Fitting an antibody to a lasso peptide chaperone

How can a protein bind a surface that mixes hydrophobic side chains, polar amides and acids? Burying the first is favorable, but the others give up water reluctantly and need new partners. This site, on a lasso peptide biosynthesis PqqD family chaperone from Rhodococcus, spreads that problem across strands, helices and loops.

Target: MNLRNSVSMTRTDYGAVLLDQKNGSYFQVNEIGADMITALLDTNDPDRAVRALHDRYDAPLDDLRTDLLSYLQQLAQSGLIDDDLR

Starting antibody Fv: VH: QVQLVQSGAEVKKPGASVKVSCKASGYTSINDEINWVRQAPGQGLEWMGWINPYSGRTNYAQKVQGRVTMTADTSTSTAYMDLRSLRSDDTAVYYCARWDNSGPFAVFRGLDVWGQGTTVTVSS VL: DIVMTQTPLSLSVTPGQPASISCKSSQSLLDLPDINLLYWYLQKPGQPPQLLIYEASNRASGVPDRFSGSGSGTDFTLKISRVEAEDVGIYYCMQGLKRLGTFGQGTKVEIK

All structures and binding effects described here are computed, not measured. Numbering is sequential along each chain. Antibody positions are marked VH or VL, and unmarked residues belong to the target. Each step edits the parent sequence, the best design so far, which is replaced only when a variant improves on it.

The first step changes VH asparagine 31 to isoleucine and VH proline 104 to glutamate. The CDR-H1 asparagine rests against Asn30 and Ile32; the CDR-H3 proline meets Tyr71 and Gln74 and shares a backbone hydrogen bond with Asn30. The pair is predicted to be tolerated, without gain. The antibody shifts, the isoleucine reaches Tyr71, and the glutamate only grazes Gln74. Gains and losses may cancel.

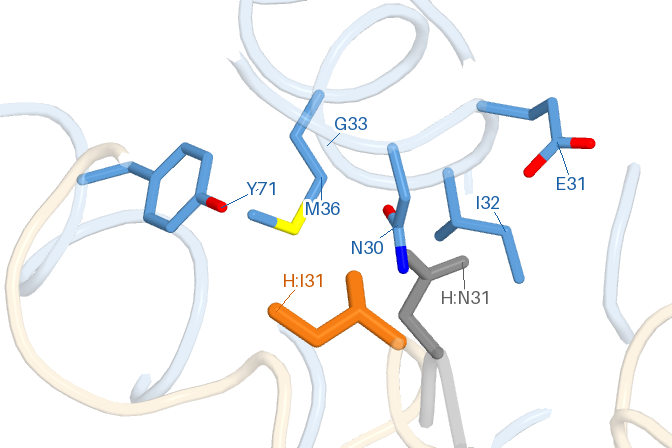
VH asparagine 31 to isoleucine near Asn30, Ile32 and Tyr71, with the old side chain gray, the new one orange and target residues blue. These views use one predicted model apiece and draw its polar contacts as dashes; the text goes by what most predictions agree on, which may be fewer bonds.

Step 2 changes VH isoleucine 30 to tyrosine and VL leucine 97 to valine. The isoleucine touches Ile32, while the CDR-L3 leucine has no lasting contact. This variant is predicted to bind much better and becomes the parent sequence. The tyrosine lies against Ala59, Asp63 and Asp67 and hydrogen-bonds to Asp63; the valine merely brushes Tyr14. A long ring with a hydroxyl plausibly suits this acidic patch, though neither edit is tested alone.

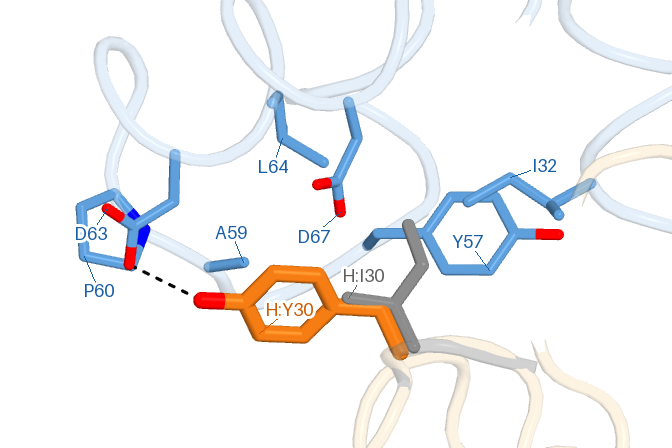
VH isoleucine 30 to tyrosine near Ile32, Ala59, Asp63 and Asp67.

Step 3 changes VH asparagine 31 to glycine and VH proline 104 to valine. The asparagine now touches just Ile32, and the proline retains its starting contacts. The edits are predicted to be advantageous, and both are carried forward. The glycine makes little contact. The valine keeps the proline's partners, adds Gly33 and Leu75, and forms a backbone hydrogen bond with Gln74. A compact hydrophobic branch probably fits between these helices.

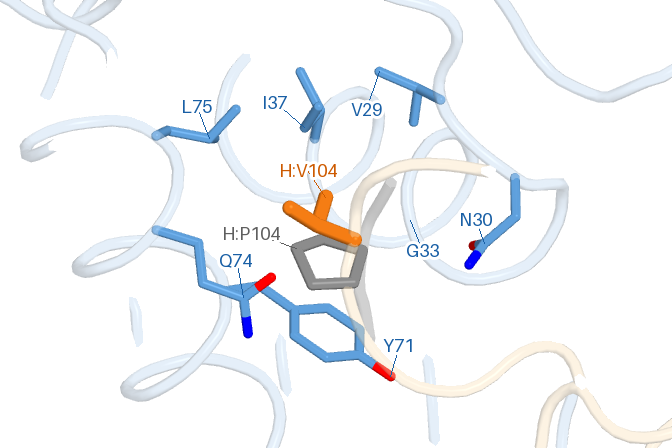
VH proline 104 to valine near Asn30, Gly33, Tyr71, Gln74 and Leu75.

Step 4, in CDR-L1, changes VL aspartate 31 to tyrosine and VL leucine 37 to valine. Both touch Tyr14, and the aspartate hydrogen-bonds to it while sitting near Asp13. The pair is predicted to stabilize the complex and enters the parent sequence. The tyrosine spans Tyr14 and Gln28, hydrogen-bonding to the latter, while the valine largely withdraws. Replacing repulsion between two acids with an aromatic contact may explain the gain.

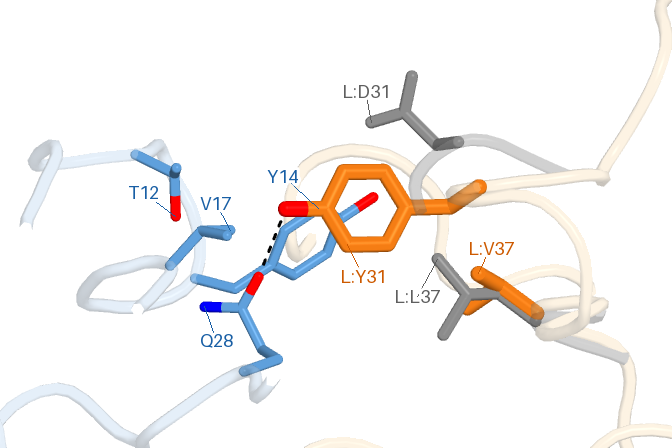
VL aspartate 31 to tyrosine and VL leucine 37 to valine near Tyr14 and Gln28, with the old antibody overlaid on the new pose.

Step 5, in CDR-H3, changes VH asparagine 101 to histidine and VH phenylalanine 105 to arginine. The asparagine has a backbone hydrogen bond with Asn30; the phenylalanine sits among Phe27, Val29, Gln74, Leu75, Ser78 and Leu80. Binding is predicted to be far worse. The histidine preserves the bond, but the arginine only skims Tyr26 and Gln28. This largely hydrophobic pocket is probably a poor home for a charge.

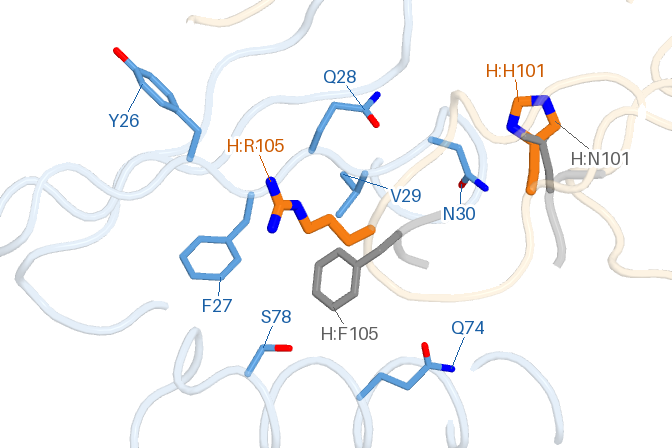
VH phenylalanine 105 to arginine and VH asparagine 101 to histidine near Phe27, Val29, Asn30 and Gln74.

Step 6 changes VH phenylalanine 108 to tryptophan and VL tyrosine 31 to phenylalanine. Both rings contact Tyr14 and Gln28, the tyrosine also through its hydrogen bond. The combination is expected to hurt greatly. The new rings keep those neighbors, but the side-chain bond to Gln28 disappears, as do the backbone bonds of VH Val104. The missing hydroxyl, the added bulk or both could be responsible.

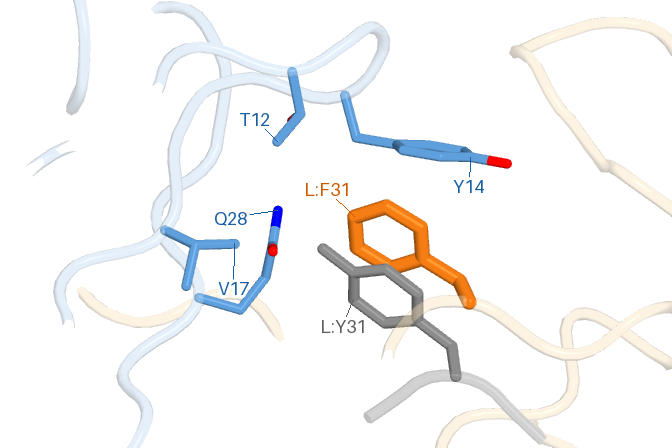
VL tyrosine 31 to phenylalanine near Thr12, Tyr14, Val17 and Gln28.

Step 7 changes VL leucine 32 to valine and VL arginine 99 to tyrosine. The leucine touches Tyr26. The CDR-L3 arginine lies along Tyr14, hydrogen-bonds to the Asp13 backbone and forms a salt bridge with Glu31. These edits are predicted to be severely damaging. The valine still meets Tyr26, but the tyrosine retains only Tyr14. Losing a positive charge beside acidic residues is a likely cost.

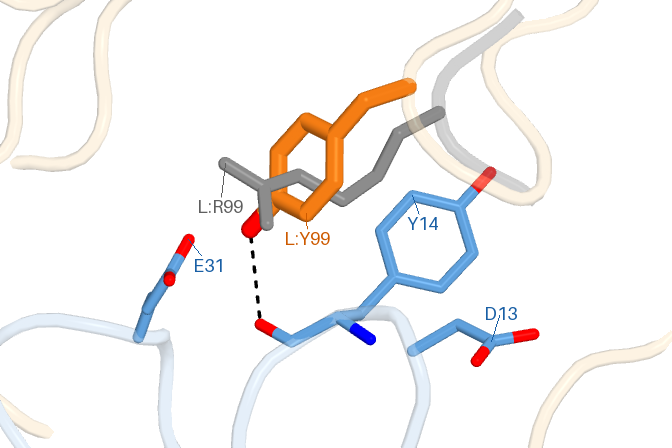
VL arginine 99 to tyrosine near Asp13, Tyr14 and Glu31.

Step 8 changes VH tyrosine 30 to isoleucine and VH phenylalanine 108 to tyrosine. The former touches Ala59 and hydrogen-bonds to Asp63; the latter meets Tyr14 and Gln28. The variant is predicted to bind much worse. The isoleucine returns to Ile32, giving up Asp63, while the new tyrosine keeps the phenylalanine's partners. This agrees with step 2, although VL Tyr31 also loses its bond to Gln28.

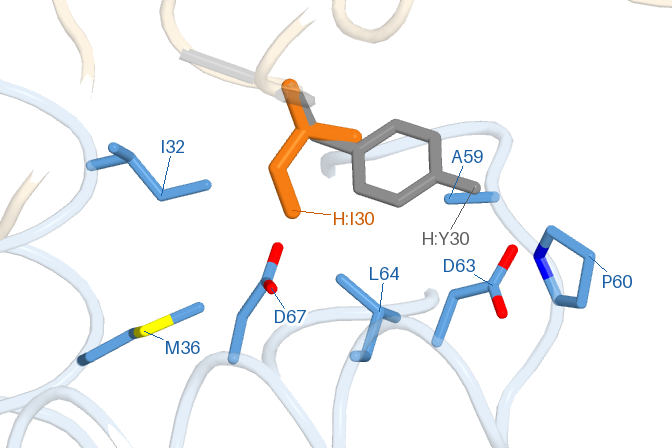
VH tyrosine 30 to isoleucine near Ile32, Ala59 and Asp63.

Step 9 changes VH asparagine 101 to leucine and VL lysine 98 to serine. They make backbone hydrogen bonds with Asn30 and Tyr14, respectively. Together the edits are predicted to destabilize the complex greatly. The leucine keeps its bond and adds Tyr14, but the serine loses its bond, and VH Gly103 releases Asn30. Disturbed loop geometry may outweigh the extra contact.

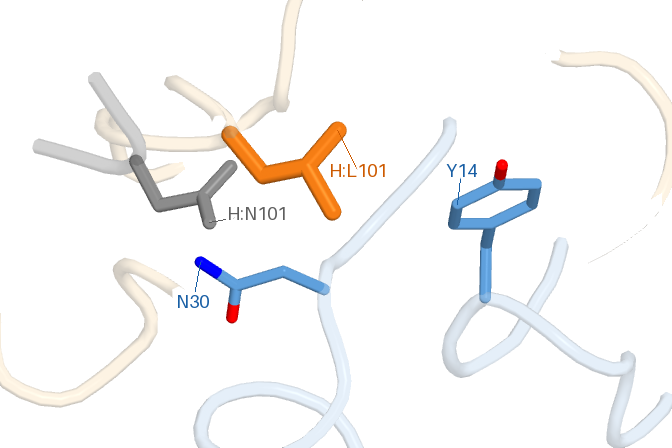
VH asparagine 101 to leucine near Tyr14 and Asn30.

Step 10 changes VL tyrosine 31 to arginine and VL glycine 96 to serine. The tyrosine bridges Tyr14 and Gln28, and the glycine grazes Tyr14. Much weaker binding is predicted. The arginine still touches Tyr14 and hydrogen-bonds to Gln28, the serine has no lasting contact, and VH Val104 loses its backbone bonds. Keeping a hydrogen-bond donor here does not, it seems, guarantee the fit.

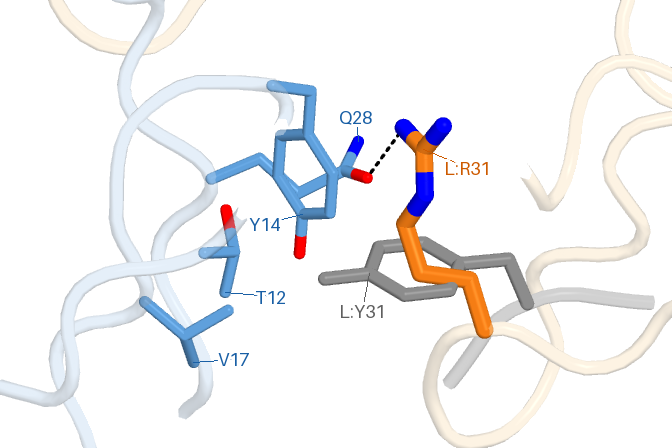
VL tyrosine 31 to arginine near Tyr14 and Gln28.

Step 11 changes VH tryptophan 50 to arginine and VL arginine 99 to tyrosine. The CDR-H2 tryptophan brushes Glu31, the arginine's salt-bridge partner. The exchange is expected to hurt badly. The new arginine takes over the bridge, and the tyrosine contacts Tyr14 and hydrogen-bonds to its backbone, but the Asp13 bond is gone. The placement of the charge may matter, as may the lost tryptophan.

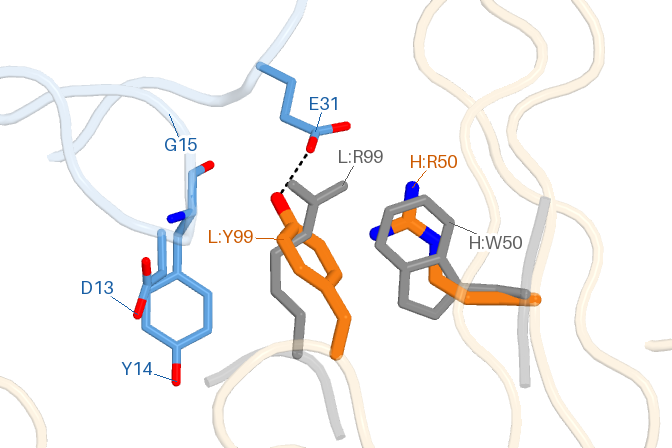
VL arginine 99 to tyrosine and VH tryptophan 50 to arginine near Asp13, Tyr14 and Glu31.

Step 12 changes VH threonine 28 to leucine and VL glycine 96 to phenylalanine. The CDR-H1 threonine makes no consistent contact, and the glycine scarcely reaches Tyr14. Both together are predicted to be tolerated, leaving the parent sequence in place. Neither new side chain engages the target further, which probably explains why the extra hydrophobic bulk brings nothing.

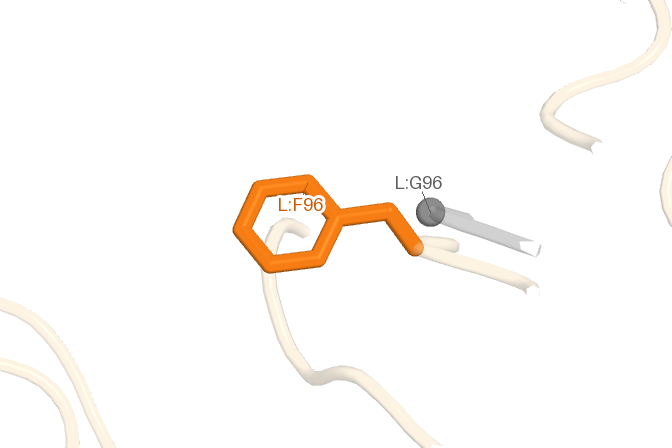
VL glycine 96 to phenylalanine, with no target residue near enough to draw.

Step 13 changes VH phenylalanine 105 to glutamine and VL valine 97 to tryptophan. The phenylalanine occupies its pocket, and the valine skims Tyr14. The result is predicted to bind far worse. The glutamine keeps only Phe27, and the tryptophan remains peripheral. Even an uncharged polar group appears unable to replace the ring.

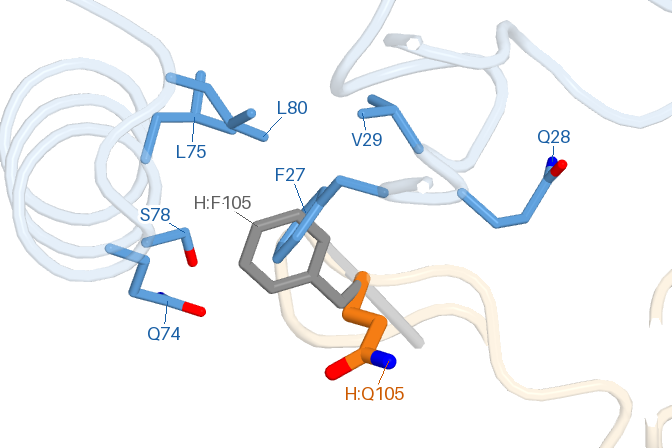
VH phenylalanine 105 to glutamine near Phe27, Val29, Leu75 and Leu80.

Step 14 changes VH glycine 103 to alanine and VL tyrosine 31 to valine. The CDR-H3 glycine has a backbone hydrogen bond with Asn30, and the tyrosine spans Tyr14 and Gln28. The pair is predicted to be very damaging. The alanine keeps its bond, but the valine touches only Tyr14, presumably being too short to reach Gln28.

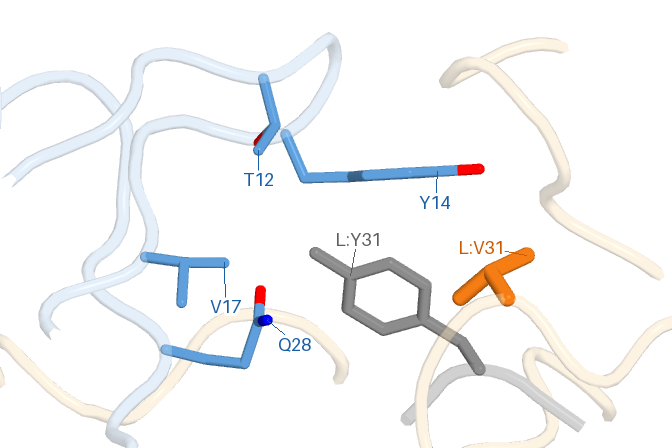
VL tyrosine 31 to valine near Tyr14 and Gln28.

Step 15 changes VH glycine 103 to aspartate and VL arginine 99 to serine. The glycine bonds to Asn30, and the arginine engages Asp13, Tyr14 and Glu31. A large destabilization of the complex is predicted. The aspartate preserves the backbone bond, while the serine has just a glancing contact with Tyr14. Making the antibody more negative probably works against this acidic site.

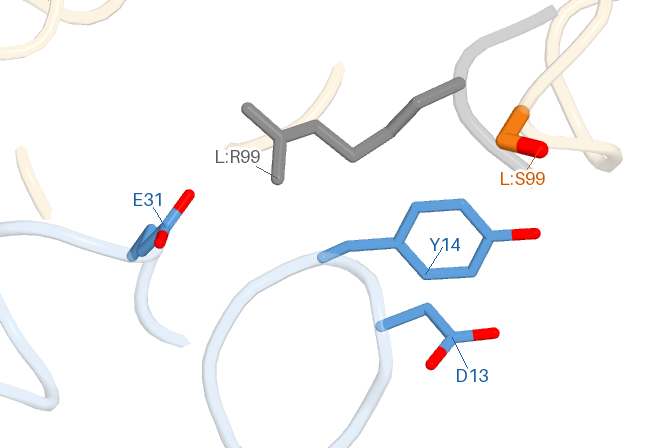
VL arginine 99 to serine near Asp13, Tyr14 and Glu31.

Step 16 changes VH valine 104 to proline and VH valine 107 to phenylalanine. The former meets Val29, Tyr71, Gln74 and Leu75, with backbone bonds to Asn30 and Gln74; the latter touches Tyr14, Gln28, Val29 and Asn30. These edits are expected to hurt greatly. Both lose Val29, and the proline lacks the Gln74 bond. This fits step 3, though the larger ring may also crowd CDR-H3.

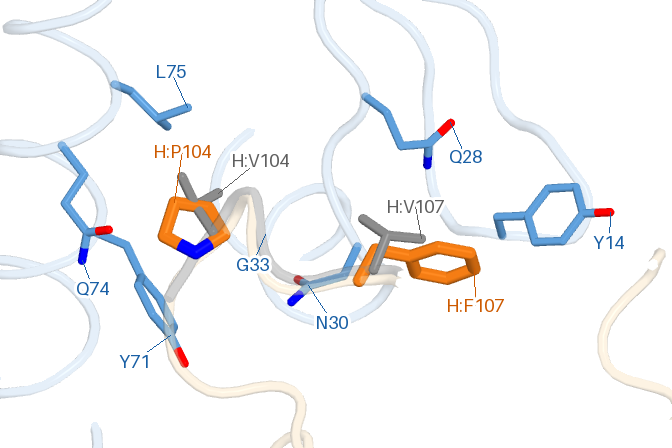
VH valine 104 to proline and VH valine 107 to phenylalanine near Tyr14, Gln28, Asn30 and Gln74.

Step 17 changes VH phenylalanine 105 to leucine and VH valine 107 to isoleucine. The phenylalanine fills its pocket, and the valine lies along Gln28, Val29 and Asn30, beside Tyr14. Predicted binding is much worse. The leucine retains only Phe27, and the isoleucine loses regular contact. Shape, as well as hydrophobicity, seems to matter here.

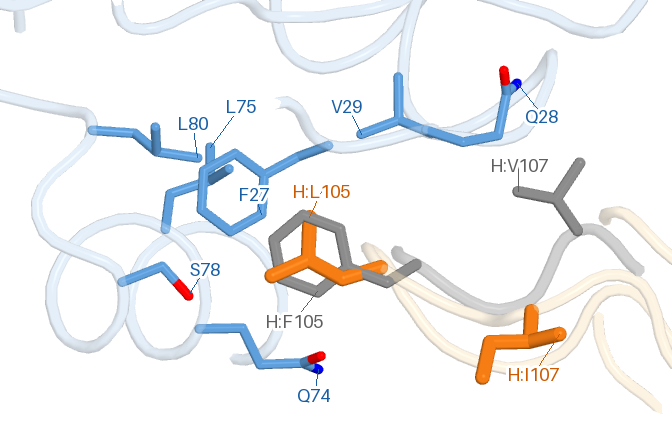
VH phenylalanine 105 to leucine and VH valine 107 to isoleucine near Phe27, Gln28, Val29 and Leu75.

The best design comes from step 4 and is predicted to bind far better than the start, with a confidently modelled interface. It carries VH Tyr30, Gly31 and Val104, and VL Tyr31, Val37 and Val97.

Final antibody Fv: VH: QVQLVQSGAEVKKPGASVKVSCKASGYTSYGDEINWVRQAPGQGLEWMGWINPYSGRTNYAQKVQGRVTMTADTSTSTAYMDLRSLRSDDTAVYYCARWDNSGVFAVFRGLDVWGQGTTVTVSS VL: DIVMTQTPLSLSVTPGQPASISCKSSQSLLYLPDINVLYWYLQKPGQPPQLLIYEASNRASGVPDRFSGSGSGTDFTLKISRVEAEDVGIYYCMQGVKRLGTFGQGTKVEIK

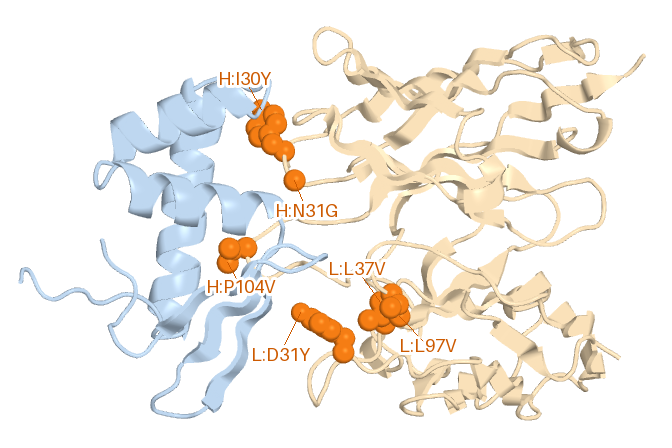
The whole final complex, with the target pale blue, the antibody pale orange and side chains that differ from the start as orange spheres.

What does this target want? Because every edit comes with a partner, individual preferences remain inferences. The predictions favor a CDR-H3 that hydrogen-bonds to Asn30 through its backbone, with phenylalanine at VH 105 in the pocket of Phe27, Val29, Leu75 and Leu80. Compact valines at VH 104 and 107 flank it, and phenylalanine at VH 108 meets Tyr14 and Gln28.

Around this center, the predictions favor tyrosines that combine ring contact with a hydrogen bond: VH 30 toward Asp63 and VL 31 toward Gln28. Arginine at VL 99 complements Asp13 and Glu31. VH Arg57, which is never edited, pairs with Glu31 and Asp35.

The predictions argue against polar or smaller replacements for VH Phe105, proline at VH 104, an acid at VL 31 and removal of the VL Arg99 charge. Enlarging VH 103, 107 or 108 appears only in variants predicted to bind much worse, and hydrophobic bulk that does not reach the target offers no predicted benefit.